The target was a bacterial NIPSNAP domain-containing protein: MIVEQRTYTLRTGCVPDFVALVRDEGLAIQKPHLGSPLGYFTSESGTLNQVVHLWGYASAADRETRRAALAADPAWQGFAPRVLPLIERMESRILIPTEFSAIGGAGT

The starting design was a minibinder of 85 residues: QSPEERAIEIAERLARSFESGSGGDRYSAEDASELASQAAYLVKDSDSEIRSEARSAIERLYRVFKRKGDERNARKFKAAADILS

Computed backbone of the complex, before any changes:
Amino acid sequence: MIVEQRTYTLRTGCVPDFVALVRDEGLAIQKPHLGSPLGYFTSESGTLNQVVHLWGYASAADRETRRAALAADPAWQGFAPRVLPLIERMESRILIPTEFSAIGGAGT
Amino acid sequence: QSPEERAIEIAERLARSFESGSGGDRYSAEDASELASQAAYLVKDSDSEIRSEARSAIERLYRVFKRKGDERNARKFKAAADILS
């Protein structure tokens, strides 16, 4: 299992709007392709105006396949442009769970 | 600033970033290609001036990745630009 950590920096004041769009529309489009996120967070301290979300994949190849399927979905093509104006920065990091991790560890 | 003006601004910023060689400044190449596609979809029904400005920025990205020999990402930028033809 691999875990992708995505960190979006939003325009000042746009985190509530971004979260509402994801809650009310985006997750329903994403879930058939990506499954449920392992976590979805807003920043409370450190760098502000950020959303951090975590996605699990069986492998890098699985991630590529499932993200390509999402990108090809007409519902996503209609939705994703509506969040574009809110975004200042996107970062991605691939994490490998340790065997003792509660997420993706040997007992999961 | 309208959503269309924001989309063009983002596409142009992506183009400048990758042309300057600082392409990891804000976005990976994968994320940049997805943002270019989103910008194209946002303005696809706009007037010809807006579509032409967005397409021009996305074609700059296509040329950068083509010159680098990154055919995979170059094709994604080409497809995004073709939405605006």
């Amino acid at each position: 299992m691999i875990v992708e950590q995505r960190t979006y920096t939003l325009r000042t004041g746009c985190v509530p709007d971004f979260v509402a769009l994801v809650r009310d529309e985006g997750l329903a489009i994403q879930k058939p392709h990506l499954g449920s996120p392992l976590g979805y967070f807003t920043s409370e301290s450190g760098t502000l105006n950020q959303v951090v979300h975590l996605w699990g994949y069986a492998s890098a190849a699985d991630r590529e396949t499932r993200r390509a399927a999402l990108a090809a979905d007409p519902a996503w093509q209609g939705f994703a442009p509506r969040v574009l104006p809110l975004i200042e920065r996107m970062e991605s990091r691939i994490l490998i769970p340790t065997e003792f991790s509660a997420i993706g560890g040997a007992g999961t | 600033q309208s959503p269309e003006e924001r989309a063009i601004e983002i596409a142009e910023r992506l183009a400048r970033s990758f042309e300057s060689g600082s392409g990891g400044d804000r976005y990976s190449a994968e994320d940049a290609s997805e943002l270019a596609s989103q910008a194209a979809y946002l303005v696809k029904d706009s007037d010809s001036e807006i579509r032409s400005e967005a397409r021009s920025a996305i074609e700059r990205l296509y040329r950068v990745f083509k010159r680098k020999g990154d055919e995979r990402n170059a094709r994604k930028f080409k497809a995004a630009a073709d939405i605006l033809s």

The site joined a helical, largely nonpolar patch of the target (Ala80, Pro81, Leu84 and Pro85) to a strand bearing Glu88, Arg89 and Met90. The binder's first two helices covered the patch, and the loop between them lay against the strand. Acidic residues on its second helix formed salt bridges with target Arg6, Arg63 and Arg67. All structures and outcomes described here came from computation, not from experiment.

Each mutant was made from the best design so far, called the parent, and compared with it.

## Mutant 1: Y62E

Y62E, in the binder's third helix, was expected to hurt. Neither the tyrosine nor the glutamate made steady contact with the target, so the interface offered no explanation. The starting design remained the parent.

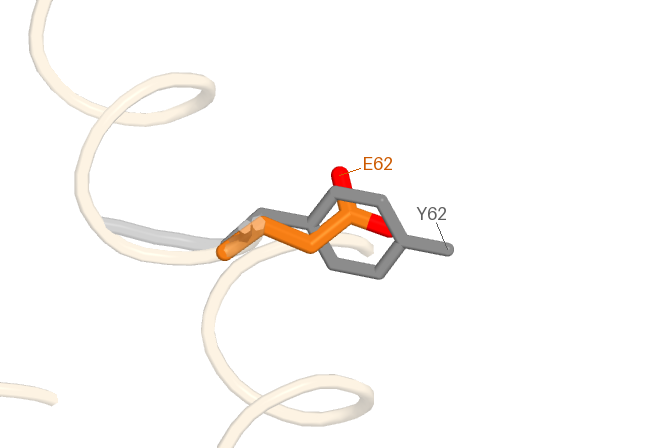
Y62E, with the old side chain gray and the new one orange; target residues, blue in close-ups, are too distant to appear here. Only one of the repeated predictions is pictured each time, with dashes for its possible hydrogen bonds; only those that persist from model to model count as bonds in the text.

## Mutant 2: L42I

With L42I, in the second helix, predicted affinity fell sharply. Leucine had rested against target Pro81 and Pro85, whereas isoleucine reached only Pro81. Binder Arg6 also lost its hydrogen bond to the backbone of target Ile87 and its salt bridge with Glu88. Because the two side chains are isomers, the cause was probably shape: isoleucine branches closer to the backbone.

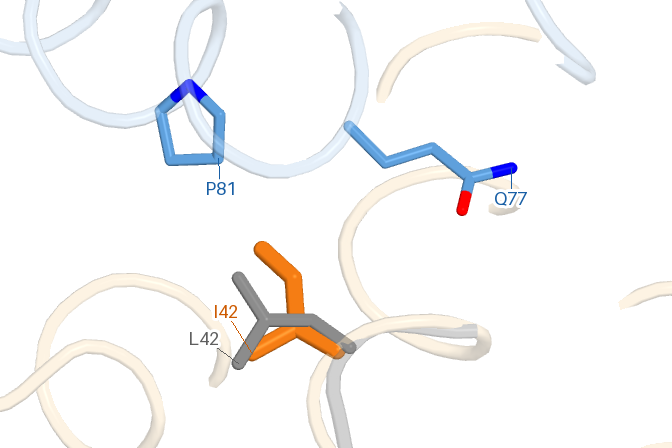
L42I beside target Gln77 and Pro81, with the old binder laid onto the new pose.

## Mutant 3: Q1E, R6W and I10L

Together, Q1E at the N-terminus and R6W and I10L in the first helix were predicted to destabilize the complex severely. Binder Arg6 had hydrogen-bonded to the backbone of target Pro85 and Ile87 and paired with Glu88; tryptophan kept only the packing against Pro85. Leucine failed to maintain the contact of binder Ile10 with target Leu84, and position 1 lost a faint contact with target Arg11. The damage could not be assigned to any one edit.

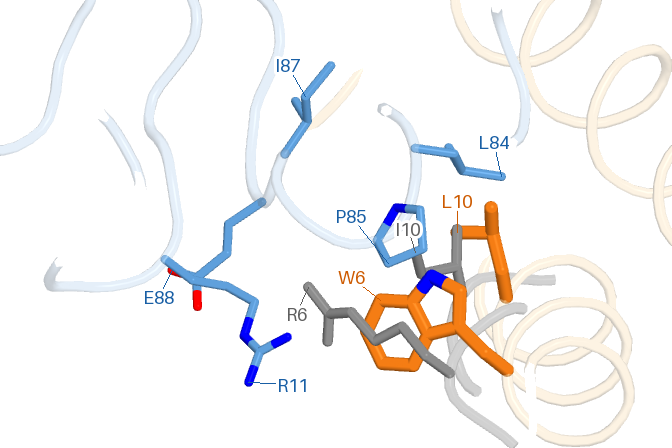
R6W and I10L with target Arg11, Leu84, Pro85, Ile87 and Glu88.

## Mutant 4: A7M

The modelled interaction got weaker with A7M, in the first helix. Alanine had only grazed target Leu84, while methionine packed against Leu84 and Pro85. Although neighbouring residues also gained contacts, binder Arg6 and Arg26 lost hydrogen bonds to the target backbone, and binder Glu30 lost its salt bridge with target Arg67. The extra bulk may have shifted the binder away from these polar partners.

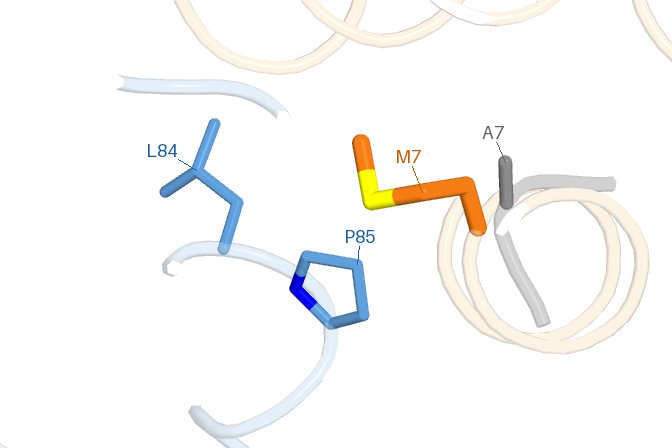
A7M next to target Leu84 and Pro85.

## Mutant 5: Y41Q

Y41Q, in the second helix, lowered predicted affinity. Tyrosine had both lain against target Gln77 and hydrogen-bonded to it. Glutamine did neither and merely brushed target Pro81, which suggested that a flexible amide was a poor substitute for the ring's broad packing surface.

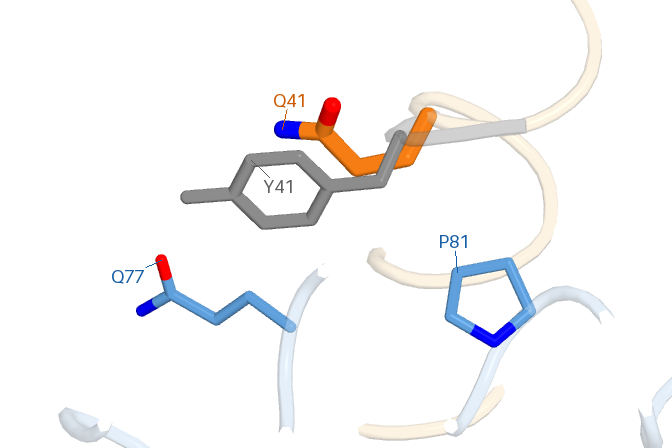
Y41Q with target Gln77 and Pro81.

## Mutant 6: R26A, E30Q and L42P

Combining R26A in the loop with E30Q and L42P in the second helix was expected to hurt badly. The mutant could not be placed reliably on the target, so its contacts were unknown. The edits removed the charges that had paired binder Arg26 with target Glu88 and binder Glu30 with target Arg63 and Arg67. They also replaced a packing leucine with proline, which tends to break helices. Any of these could have contributed.

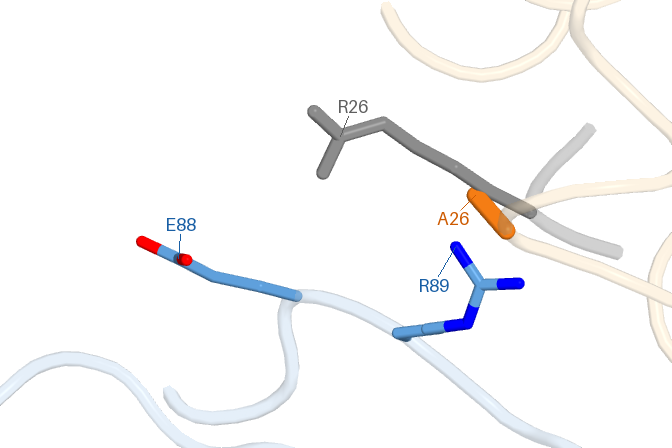
R26A near target Glu88 and Arg89.

## Mutant 7: R26E

The charge reversal R26E was predicted to stabilize the complex. Arginine had formed a salt bridge with target Glu88 and a hydrogen bond to its backbone, as well as a main-chain hydrogen bond with Met90. Glutamate gave these up and settled against target Arg89, while binder Arg13 gained a hydrogen bond to the Glu88 backbone. Removing a positive charge near Arg89 may have outweighed the losses. This mutant became the parent.

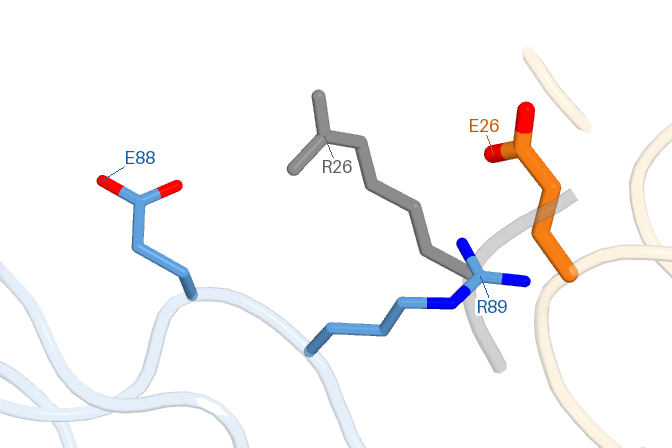
R26E beside target Glu88 and Arg89.

## Mutant 8: Q38G

Predicted affinity fell steeply with Q38G, in the second helix. Glutamine had covered target Ala80, Pro81 and Leu84, but glycine made only glancing contact with the last two. Deleting the side chain probably left a gap over the nonpolar patch, and glycine may also have loosened the helix.

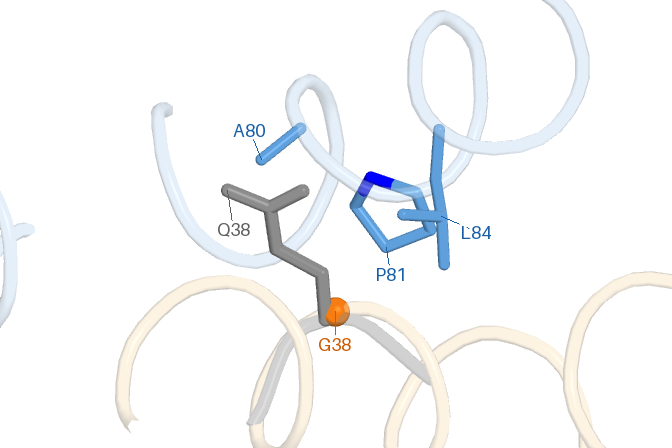
Q38G with target Ala80, Pro81 and Leu84.

## Mutant 9: S17L

S17L, in the first helix, left the modelled interaction essentially unchanged. Neither serine nor leucine engaged the target steadily, so the added nonpolar surface apparently found no partner. The edit was not kept.

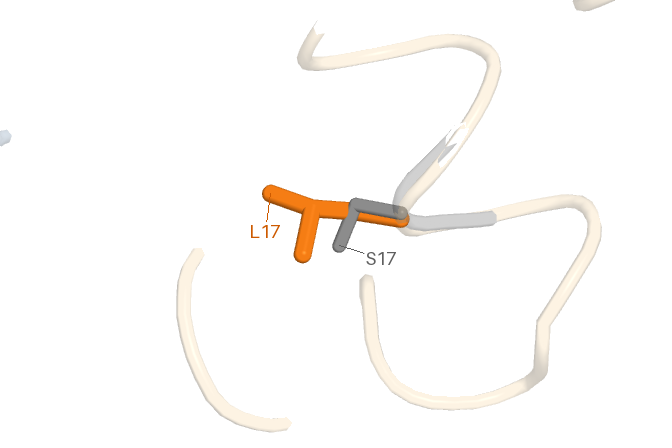
S17L, with no target residue near enough to be drawn.

## Mutant 10: Y27F

The loop edit Y27F was expected neither to help nor to hurt. The parent's tyrosine hydrogen-bonded to the backbone of target Glu88, whereas phenylalanine packed along Glu88, Arg89 and Met90. Binder Asp25 and Glu26 gained backbone hydrogen bonds with the same strand. Gains and losses seemed to balance, and tyrosine was retained.

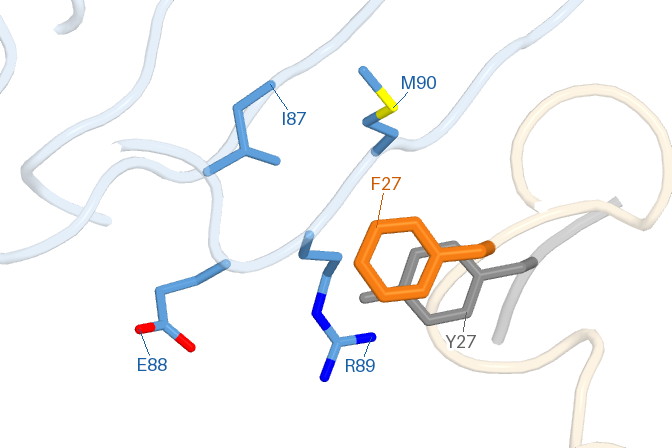
Y27F alongside target Ile87, Glu88, Arg89 and Met90.

## Mutant 11: A7I

A7I made the modelled interaction much weaker. Isoleucine packed against target Leu84, which alanine had scarcely reached, but binder Ile10 lost its own contact with that residue. Hydrogen bonds from the loop rearranged and, as with methionine, binder Arg6 lost its bond to the backbone of target Ile87. Both results suggested that a larger residue at position 7 fitted only at its neighbours' expense.

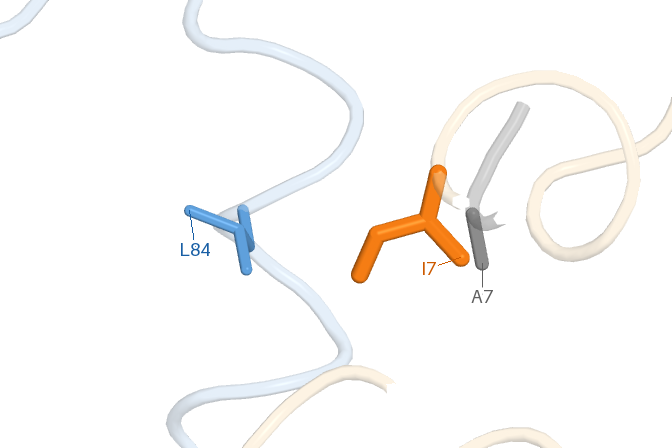
A7I next to target Leu84.

## Mutant 12: A29P

Predicted affinity held about level with A29P. Neither residue had a lasting contact with the target, and the position lay near the start of the second helix, where proline is often tolerated. The parent stayed as it was.

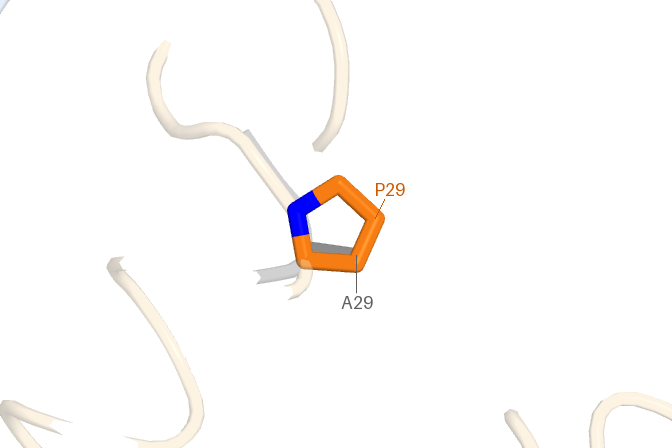
A29P, with no target residue within drawing distance.

## Mutant 13: E26G

E26G, in the loop, was expected to help. Glutamate had packed against target Arg89, which glycine hardly touched. Instead, binder Asp25 gained a salt bridge and a backbone hydrogen bond with Arg89, and binder Tyr27 packed against it, although binder Arg13 and Tyr27 lost hydrogen bonds to the backbone of target Glu88. Glycine's small size and flexibility plausibly let its neighbours fit around Arg89. The mutant became the new parent.

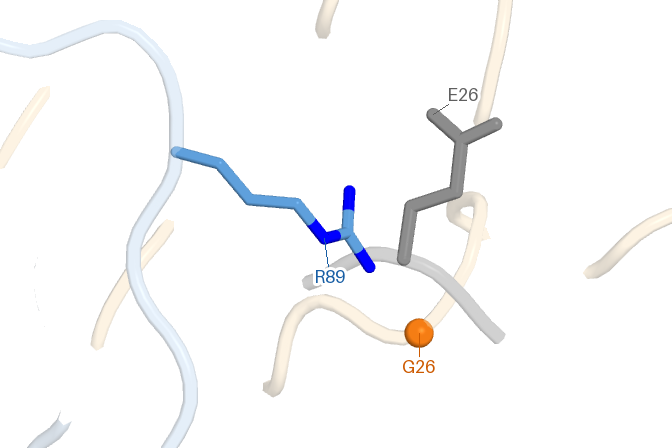
E26G beside target Arg89.

## Mutant 14: L35Y

L35Y, in the second helix, was predicted to destabilize the complex greatly. Leucine had sat against target Met90, but tyrosine lay on Leu84 instead. Binder Ile10 lost its packing with target Leu84, as did binder Arg6 with target Pro85. New polar contacts with target Ser92 and target Arg6 did not compensate. The larger ring probably crowded the first helix off the patch.

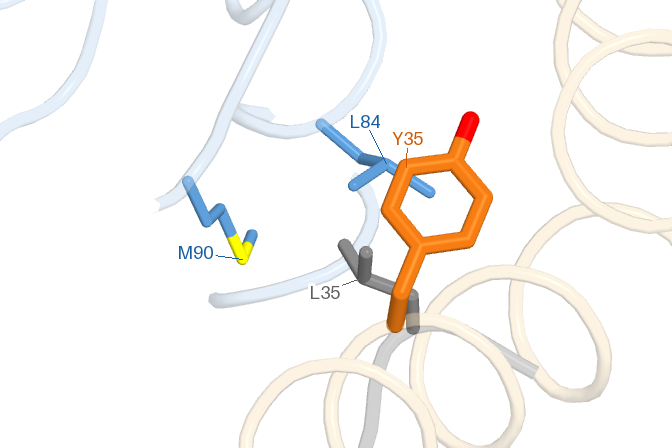
L35Y with target Leu84 and Met90.

## Mutant 15: A39Q

A39Q, also in the second helix, brought a large fall in predicted affinity. Alanine had lightly touched target Leu84, and no dependable binding arrangement emerged for the glutamine mutant. There may have been no room for a longer, polar side chain, though no contacts were available to confirm this.

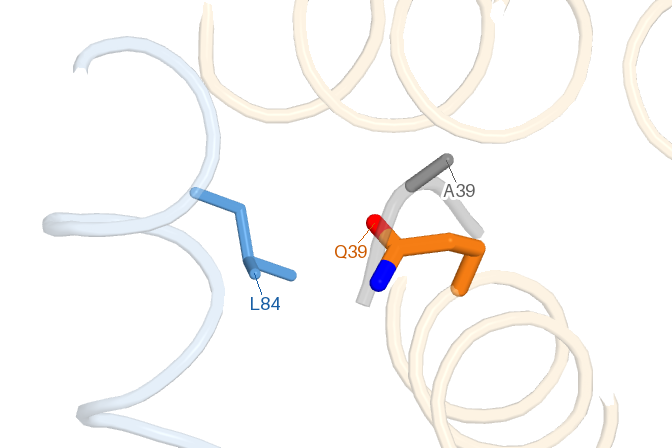
A39Q near target Leu84.

## Mutant 16: P3D, Q38M and Y41R

With P3D in the first helix and Q38M and Y41R in the second, the modelled interaction got stronger. Aspartate packed against target Pro85, which proline had only skimmed. Methionine kept glutamine's contacts with target Ala80 and Leu84, though not Pro81. Arginine lost tyrosine's hydrogen bond to target Gln77 but still lay along Gln77 and Pro81, and binder Leu42 gained contact with target Leu84. Better coverage of the nonpolar patch was a plausible cause, but no edit was tested alone. All three were carried forward.

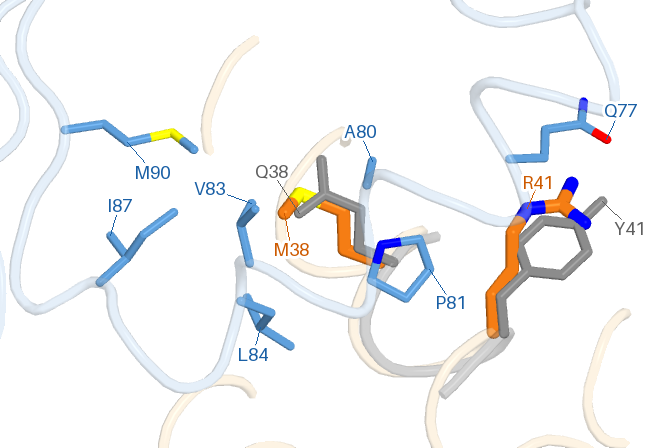
Q38M and Y41R among target Gln77, Ala80, Pro81, Val83, Leu84, Ile87 and Met90.

## Mutant 17: E34R

E34R, in the second helix, made little difference to predicted affinity. Glutamate had formed a salt bridge with target Arg67. Arginine brought a like charge close to target Arg6 and Arg67, but it also hydrogen-bonded to target Tyr8 and packed against Met90, perhaps offsetting the repulsion. The parent kept its glutamate.

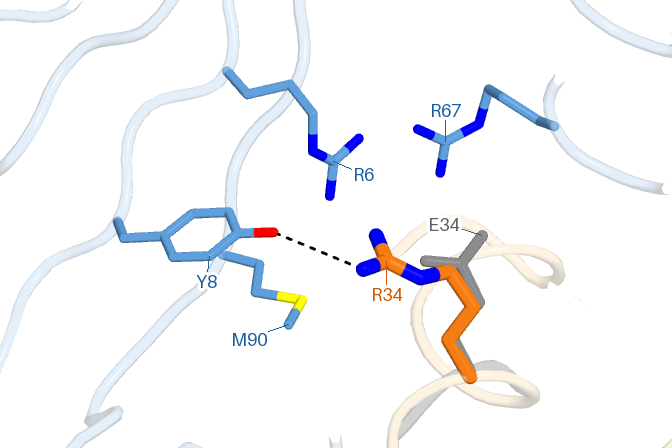
E34R with target Arg6, Tyr8, Arg67 and Met90.

## Mutant 18: R41H

R41H was predicted to leave the complex about as stable as before. Histidine, like arginine, rested against target Gln77 and Pro81, suggesting that packing mattered more here than charge. Elsewhere, binder Glu34 gained a salt bridge with target Arg6, while binder Arg13 lost its pairing with target Glu88. The edit was not adopted.

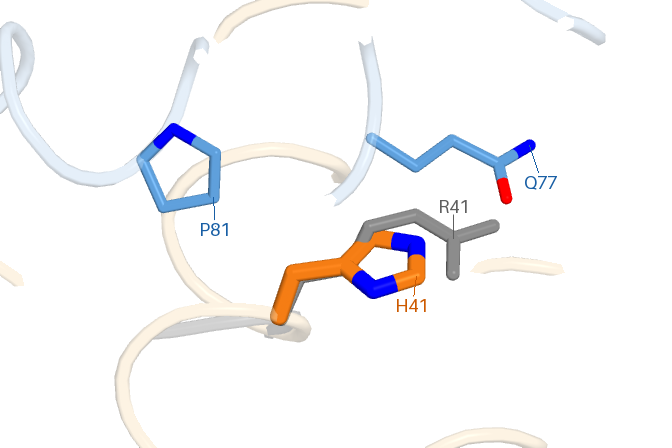
R41H beside target Gln77 and Pro81.

## The final design

The best design overall was mutant 16: QSDEERAIEIAERLARSFESGSGGDGYSAEDASELASMAARLVKDSDSEIRSEARSAIERLYRVFKRKGDERNARKFKAAADILS

It carried P3D, R26G (by way of glutamate), Q38M and Y41R. Its interface was modelled with confidence, and its predicted affinity was far above that of the starting design.

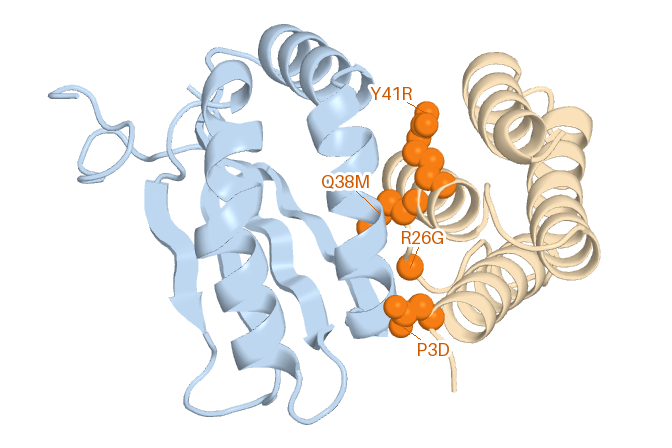
The final complex, with the target pale blue, the binder pale orange and the side chains that differ from the start as orange spheres.

## What the target wanted from a binder

The predictions favored closely fitted nonpolar side chains around target Leu84, supplied by binder Ile10, Met38 and Leu42, with binder Leu35 on target Met90. Position 41 was best filled by a residue able to lie along target Gln77 and Pro81, with arginine and histidine serving about equally.

Around this core, the favored designs retained complementary charges. Binder Arg6 and Arg13 paired with target Glu88, and binder Arg72 with target Glu64, while binder Glu30, Asp31 and Glu34 faced the target's cluster of Arg6, Arg63 and Arg67. Most of these pairs were not tested singly, and position 34 tolerated reversal. In the binder's loop, glycine was preferred at 26, flanked by Asp25 and an aromatic residue at 27, both engaging target Arg89.

The predictions argued against enlarging binder Ala7 or Ala39, and against tyrosine at 35, glycine at 38, glutamine at 41, isoleucine at 42 and, away from the interface, glutamate at 62. Near target Leu84, a new contact was a poor bargain when it displaced those of neighbouring residues.